User: The target is a DUF2130 domain-containing protein from Mycoplasmatota.

Target sequence: MIVKNEDELKGTKGDFIFKVYAEEEKQNLLLSVMCEMKSEQLNSHNKKKNSDHYKKLDDDRNKKNLDYALLVSELESDSNDSLIYRVNEYKDMFVIRPMYFISFLGVLETIALKYKDLKLNRLQQEIMFKEKQDILDEFEEFKNNLLDNALKHIDTKVNEINKSAETIKKEANKILEATELVINKHLNTVRNKINNFKIEKVLESQKN

Starting nanobody: EVQLVESGGGLVQAGGSLRLSCVASGITVSTDALAWYRQPPGNERDWVATIYRDNFNYADSVKGRFTVSRDNAKNTLYLQMNSLEPEDTATYYCWDIQSSIWGQGTLVTVSS

Model: All structures and effects on binding here are a prediction model's presumably reasonable guesses, not measurements.

User: What does A33F+T50V+N55Y do to the nanobody?

Model: The modelled interaction gets much weaker, so the starting design remains our reference. Originally, A33 in CDR1 rests against target F101, while in CDR2, T50 meets target F18 and N55 grazes target F18 to V20. The mutant has no reliable placement. Its added rings may crowd this surface, but the three swaps cannot be judged separately.

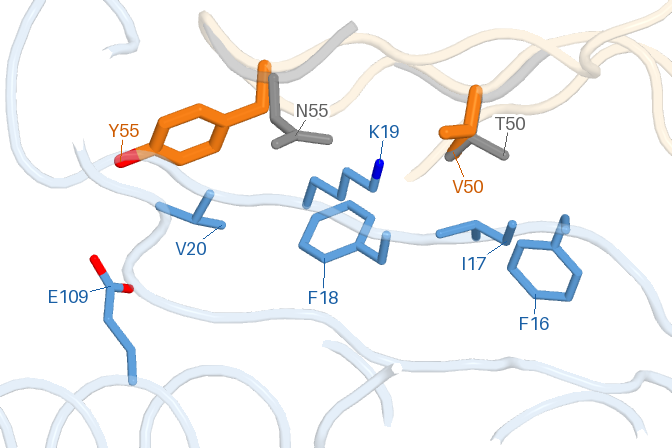
N55Y and T50V are laid onto the earlier pose near target F16 to V20, with old side chains gray, new ones orange and target residues blue. Dashes in these pictures mark polar contacts in a single prediction; the description keeps to bonds found in a majority of the models.

User: What about N57S+S100Y?

Model: This mutant ranks higher and becomes the reference. In CDR3, S100 touches target P98 and hydrogen bonds to E74. Y100 reaches across target M37, V72, E74 and P98 and bonds to the V72 backbone. In CDR2, S57 gives up some of the asparagine's packing but keeps its bond to the target's K19 backbone. A ring filling a largely nonpolar site plausibly helps, although both swaps arrive together and the pose shifts.

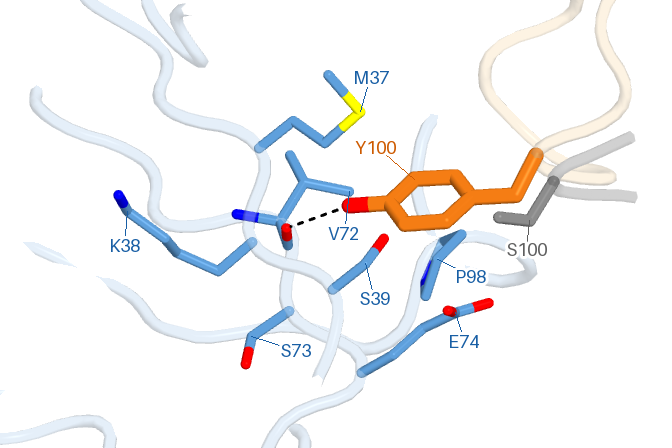
S100Y is shown with target M37, V72, E74 and P98.

User: How does I97V fare?

Model: It is more likely to bind, by the model, and V97 is carried forward. Either side chain at this CDR3 position lies against target F16, F18 and F101. With valine, binder Q98 also reaches target P98, and binder Y100 gains a hydrogen bond to the target's K38 backbone. Trimming a methyl group may let the loop settle closer while staying hydrophobic.

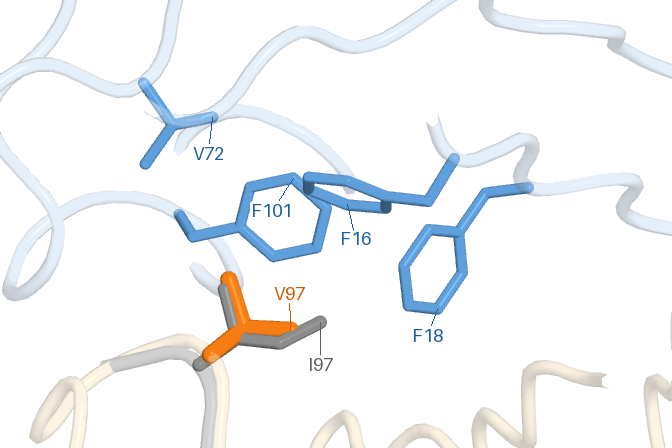
I97V is shown beside target F16, F18 and F101.

User: And R53K+S57I+Y100N?

Model: It ranks far lower, and the reference stands. There, R53 in CDR2 has no lasting partner, S57 bonds to the target's K19 backbone, and Y100 spans the site around target M37 and P98. The model cannot place the mutant with confidence. Asparagine is probably too small and polar to replace the ring, though the other swaps may contribute.

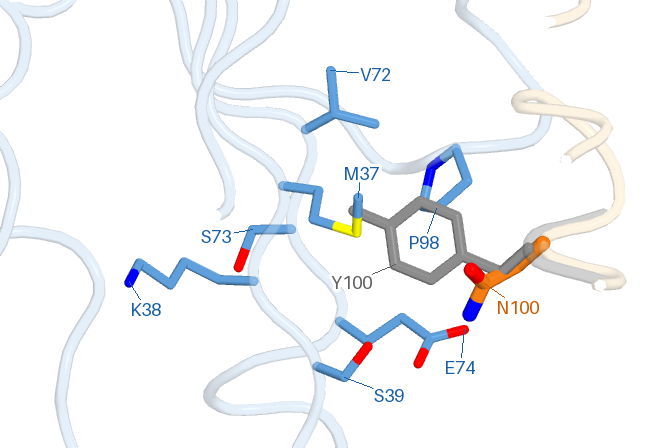
Y100N is overlaid on the earlier pose among target M37, V72, E74 and P98.

User: What happens with Y100R alone?

Model: The modelled interaction becomes far weaker, so tyrosine stays. In a shifted pose, arginine forms a salt bridge with target E74 and still touches P98, but it loses the packing against target M37 and V72 and the backbone hydrogen bonds. Pairing charges apparently cannot make up for the ring's fit.

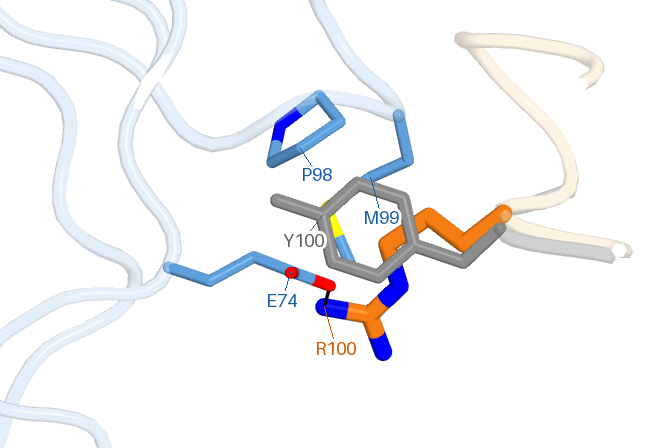
Y100R appears near target E74, P98 and M99, with the old binder laid onto the new pose.

User: What does Y52Q+V97I do?

Model: By the model, this mutant is much less likely to bind, and it is dropped. Y52 in CDR2 covers target F18, I102 and L105 and hydrogen bonds to E109. Glutamine can form hydrogen bonds but offers little nonpolar surface, while V97I undoes an earlier gain. Both may hurt, though no dependable pose emerges to show how.

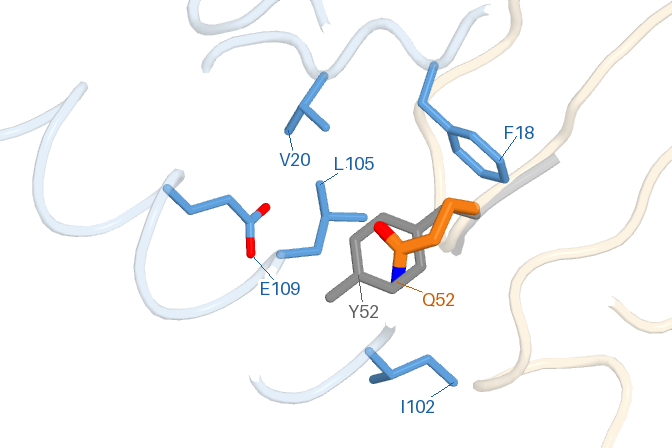
Y52Q is set on the earlier pose beside target F18, I102, L105 and E109.

User: How about D54Q+S57G+Y100A?

Model: It ranks far below the reference, which is kept. The nanobody adopts a different pose. In CDR2, Q54 lacks the aspartate's salt bridge to target K26, and G57 only brushes target D15 and F16 instead of bonding to K19. A100 just skims target E74. Every swap removes contacts, so their shares of the loss are unclear.

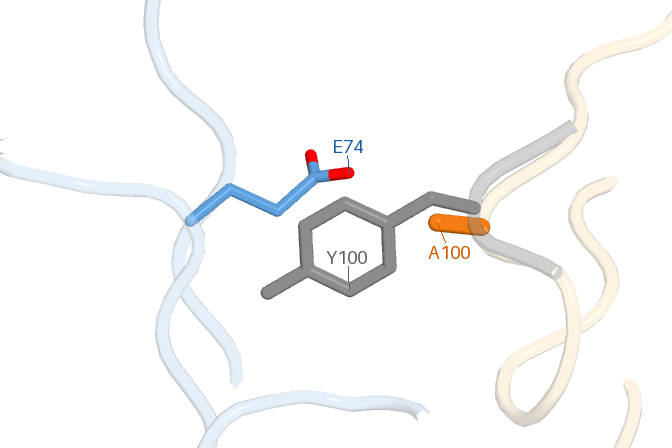
Y100A appears near target E74, with the old binder laid onto the new pose.

User: And S57Y+W95L+V97W?

Model: The predicted interaction weakens sharply, and none of these swaps is kept. In the reference's CDR3, W95 lies against target F16 and M37, and V97 fits among the target's phenylalanines. The mutant finds no convincing pose. Leucine may leave a gap at 95, while large rings may overfill 57 and 97.

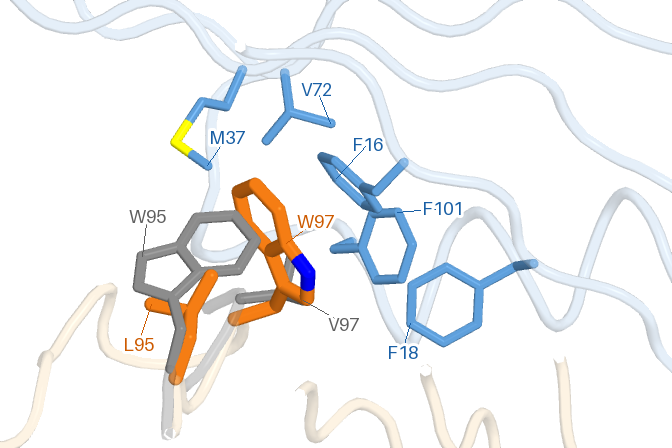
V97W and W95L are overlaid on the earlier pose near target F16, F18, M37 and F101.

User: What comes of Y52W+D54N+Y100F?

Model: It ranks lower, leaving the reference unchanged. The pose shifts, and W52 meets target L9, F18 and L105 without the tyrosine's bond to E109. N54 loses the salt bridge to target K26. F100 still fills the site around target M37 and P98, but lacks the hydroxyl for bonding to the backbone there. Lost polar contacts may explain the decline, and the retained rings may limit it.

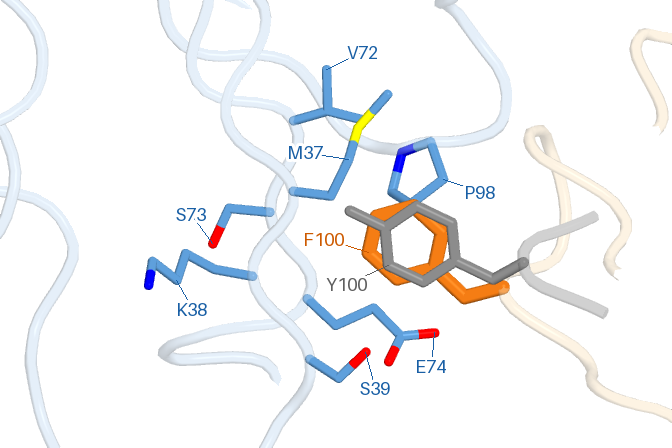
Y100F is shown with target M37, K38, V72, E74 and P98.

User: What about Y52R?

Model: Binding becomes far less likely, by the model, so Y52 remains. Arginine could in principle pair with target E109, but no trustworthy pose results. Since the tyrosine also covers target F18, I102 and L105, this single swap suggests that the hydrophobic patch suits a ring better than a flexible, charged chain.

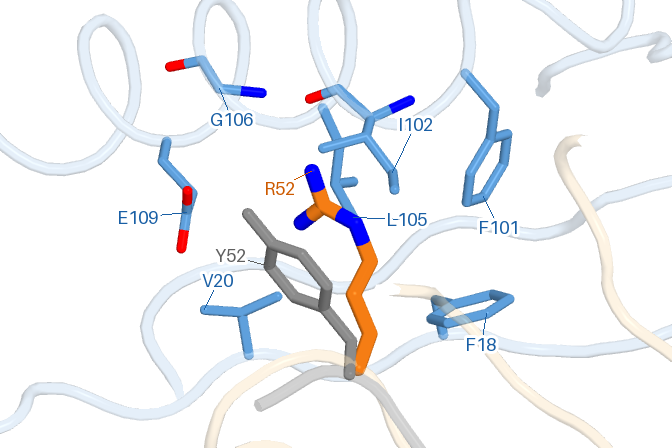
Y52R is set on the earlier pose near target F18, I102, L105 and E109.

User: How does T31L+Y58I+S99T fare?

Model: The modelled interaction gets stronger, making this the reference. Direct contacts do not explain why. L31 in CDR1 loses a faint touch on target I102, position 58 in CDR2 has no stable partner either way, and T99 in CDR3 only grazes target E74. The pose does shift: framework Y37 trades target M37 for F16, framework W47 gains target K10 and G11, and binder T50 and S57 now bond to the target's L9 backbone. The benefit may be indirect, and no one swap can be credited.

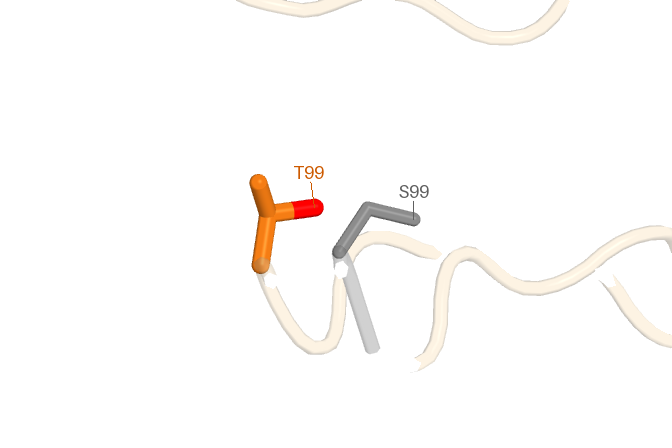
S99T is shown with no target residue close enough to draw.

User: What does T50R do?

Model: It ranks much lower and is discarded. T50 sits against target L9, close enough to hydrogen bond to its backbone. With arginine, the model settles on no clear pose, perhaps because such a close approach leaves little room for a long, charged side chain.

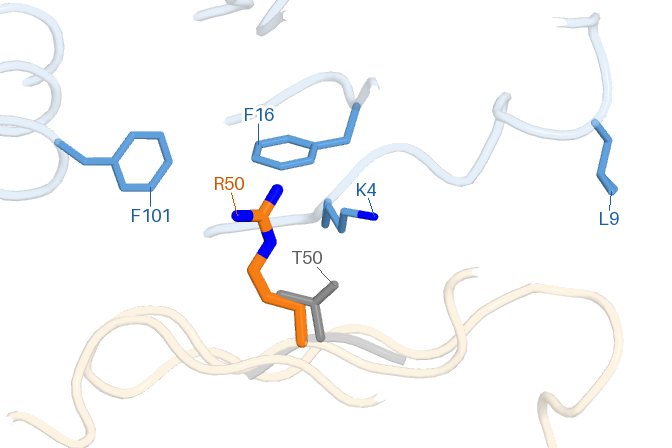
T50R is shown with target K4, L9, F16 and F101.

User: And V97I+Y100S?

Model: The modelled interaction is far weaker, so the reference holds. V97 touches target F101, and Y100 fills its site while bonding to the target's V72 backbone. The mutant cannot be placed reliably. Both swaps restore starting residues, and the result fits the earlier preference for valine and tyrosine without separating their effects.

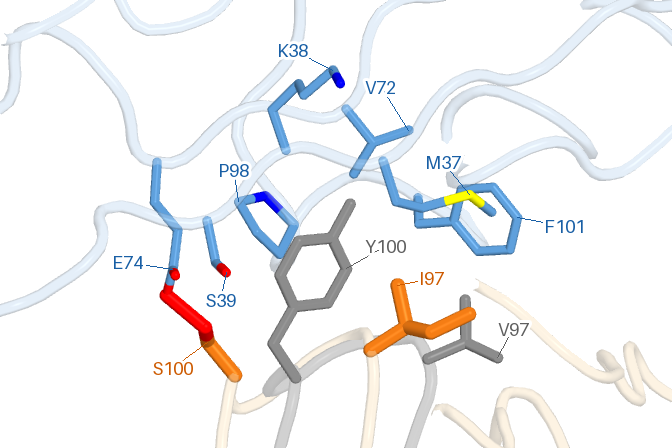
Y100S and V97I are shown with target M37, V72, E74, P98 and F101.

User: What happens with D32E+T50N?

Model: This mutant is less likely to bind, by the model, and is not kept. Position 32 in CDR1 hardly reaches target I102 with either acid. N50 leaves target L9, instead bonding to the I17 backbone and touching F18. That resembles the nanobody's earlier placement, so asparagine may favor a less suitable pose, although D32E could also matter.

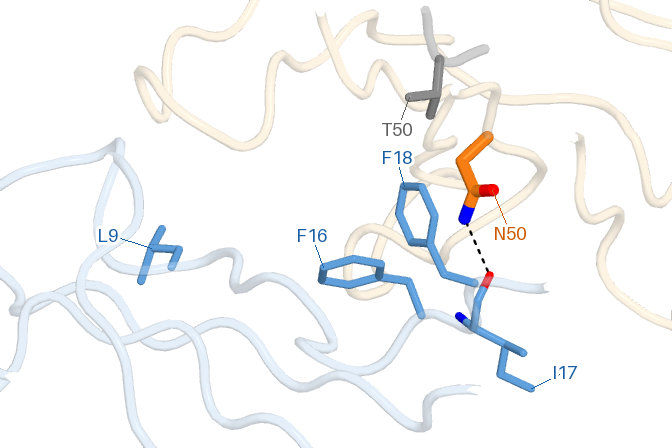
T50N is shown beside target L9, F16, I17 and F18.

User: How about Q98L?

Model: It ranks far lower, so glutamine stays. Q98 in CDR3 lies against target M99, F101 and I102, with a bond between its backbone and that of M99, and another to the I102 backbone. The leucine mutant has no credible pose. The neighbors are hydrophobic, but exposed backbone near the start of this target helix probably wants a polar partner, which leucine's side chain cannot supply.

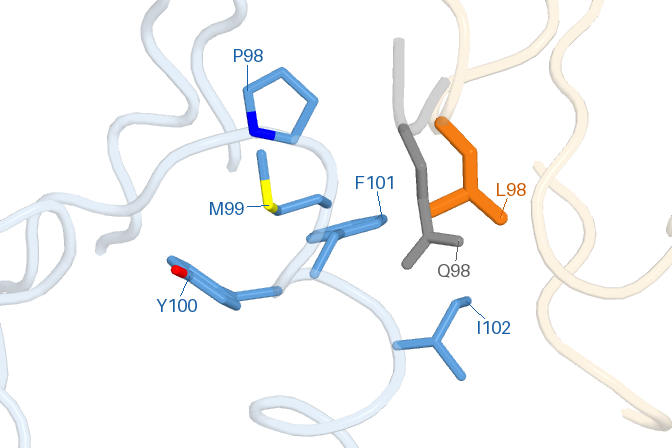
Q98L is shown with target residues P98 to I102.

User: What does V97I+Y100T do?

Model: The predicted interaction gets much weaker, and the reference is retained. In a shifted pose, I97 still meets target F101, but T100 keeps only target P98 from the tyrosine's broad footprint. Losing the ring is the more visible change, although isoleucine may add to the cost.

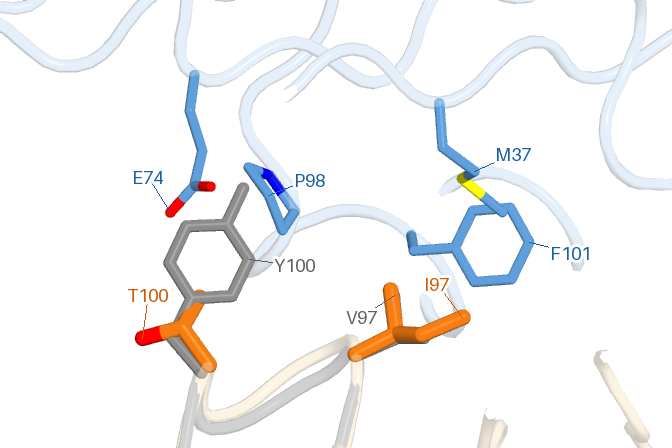
Y100T and V97I appear near target M37, E74, P98 and F101, with the old binder laid onto the new pose.

User: Which design is best overall?

Model: The one carrying T31L+N57S+Y58I+I97V+S99T+S100Y. It ranks far higher than the start, and its interface is confidently predicted.

Final sequence: EVQLVESGGGLVQAGGSLRLSCVASGITVSLDALAWYRQPPGNERDWVATIYRDNFSIADSVKGRFTVSRDNAKNTLYLQMNSLEPEDTATYYCWDVQTYIWGQGTLVTVSS

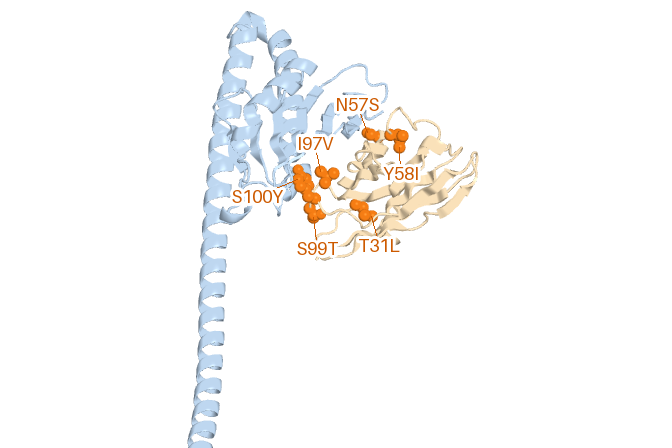
The whole final complex shows the target in pale blue and the binder in pale orange, with side chains that differ from the start as orange spheres.

User: What does this target want from a binder?

Model: The predictions favor a CDR3 that combines hydrophobic fit with hydrogen bonds to the target's backbone. That means tyrosine at 100 against target M37, V72 and P98, glutamine at 98 beside target M99 and I102, and a compact valine at 97 against target F101. Binder W95 and framework Y37 and W47 surround target F16, though their individual importance is untested.

In CDR2, the model prefers tyrosine at 52 over target F18 and L105, and a small, polar threonine at 50 beside target L9. It disfavors arginine at 50, 52 or 100, even where a salt bridge is possible, and leucine at 98. Small side chains at 100 also look worth avoiding, although those mutants all carry other swaps.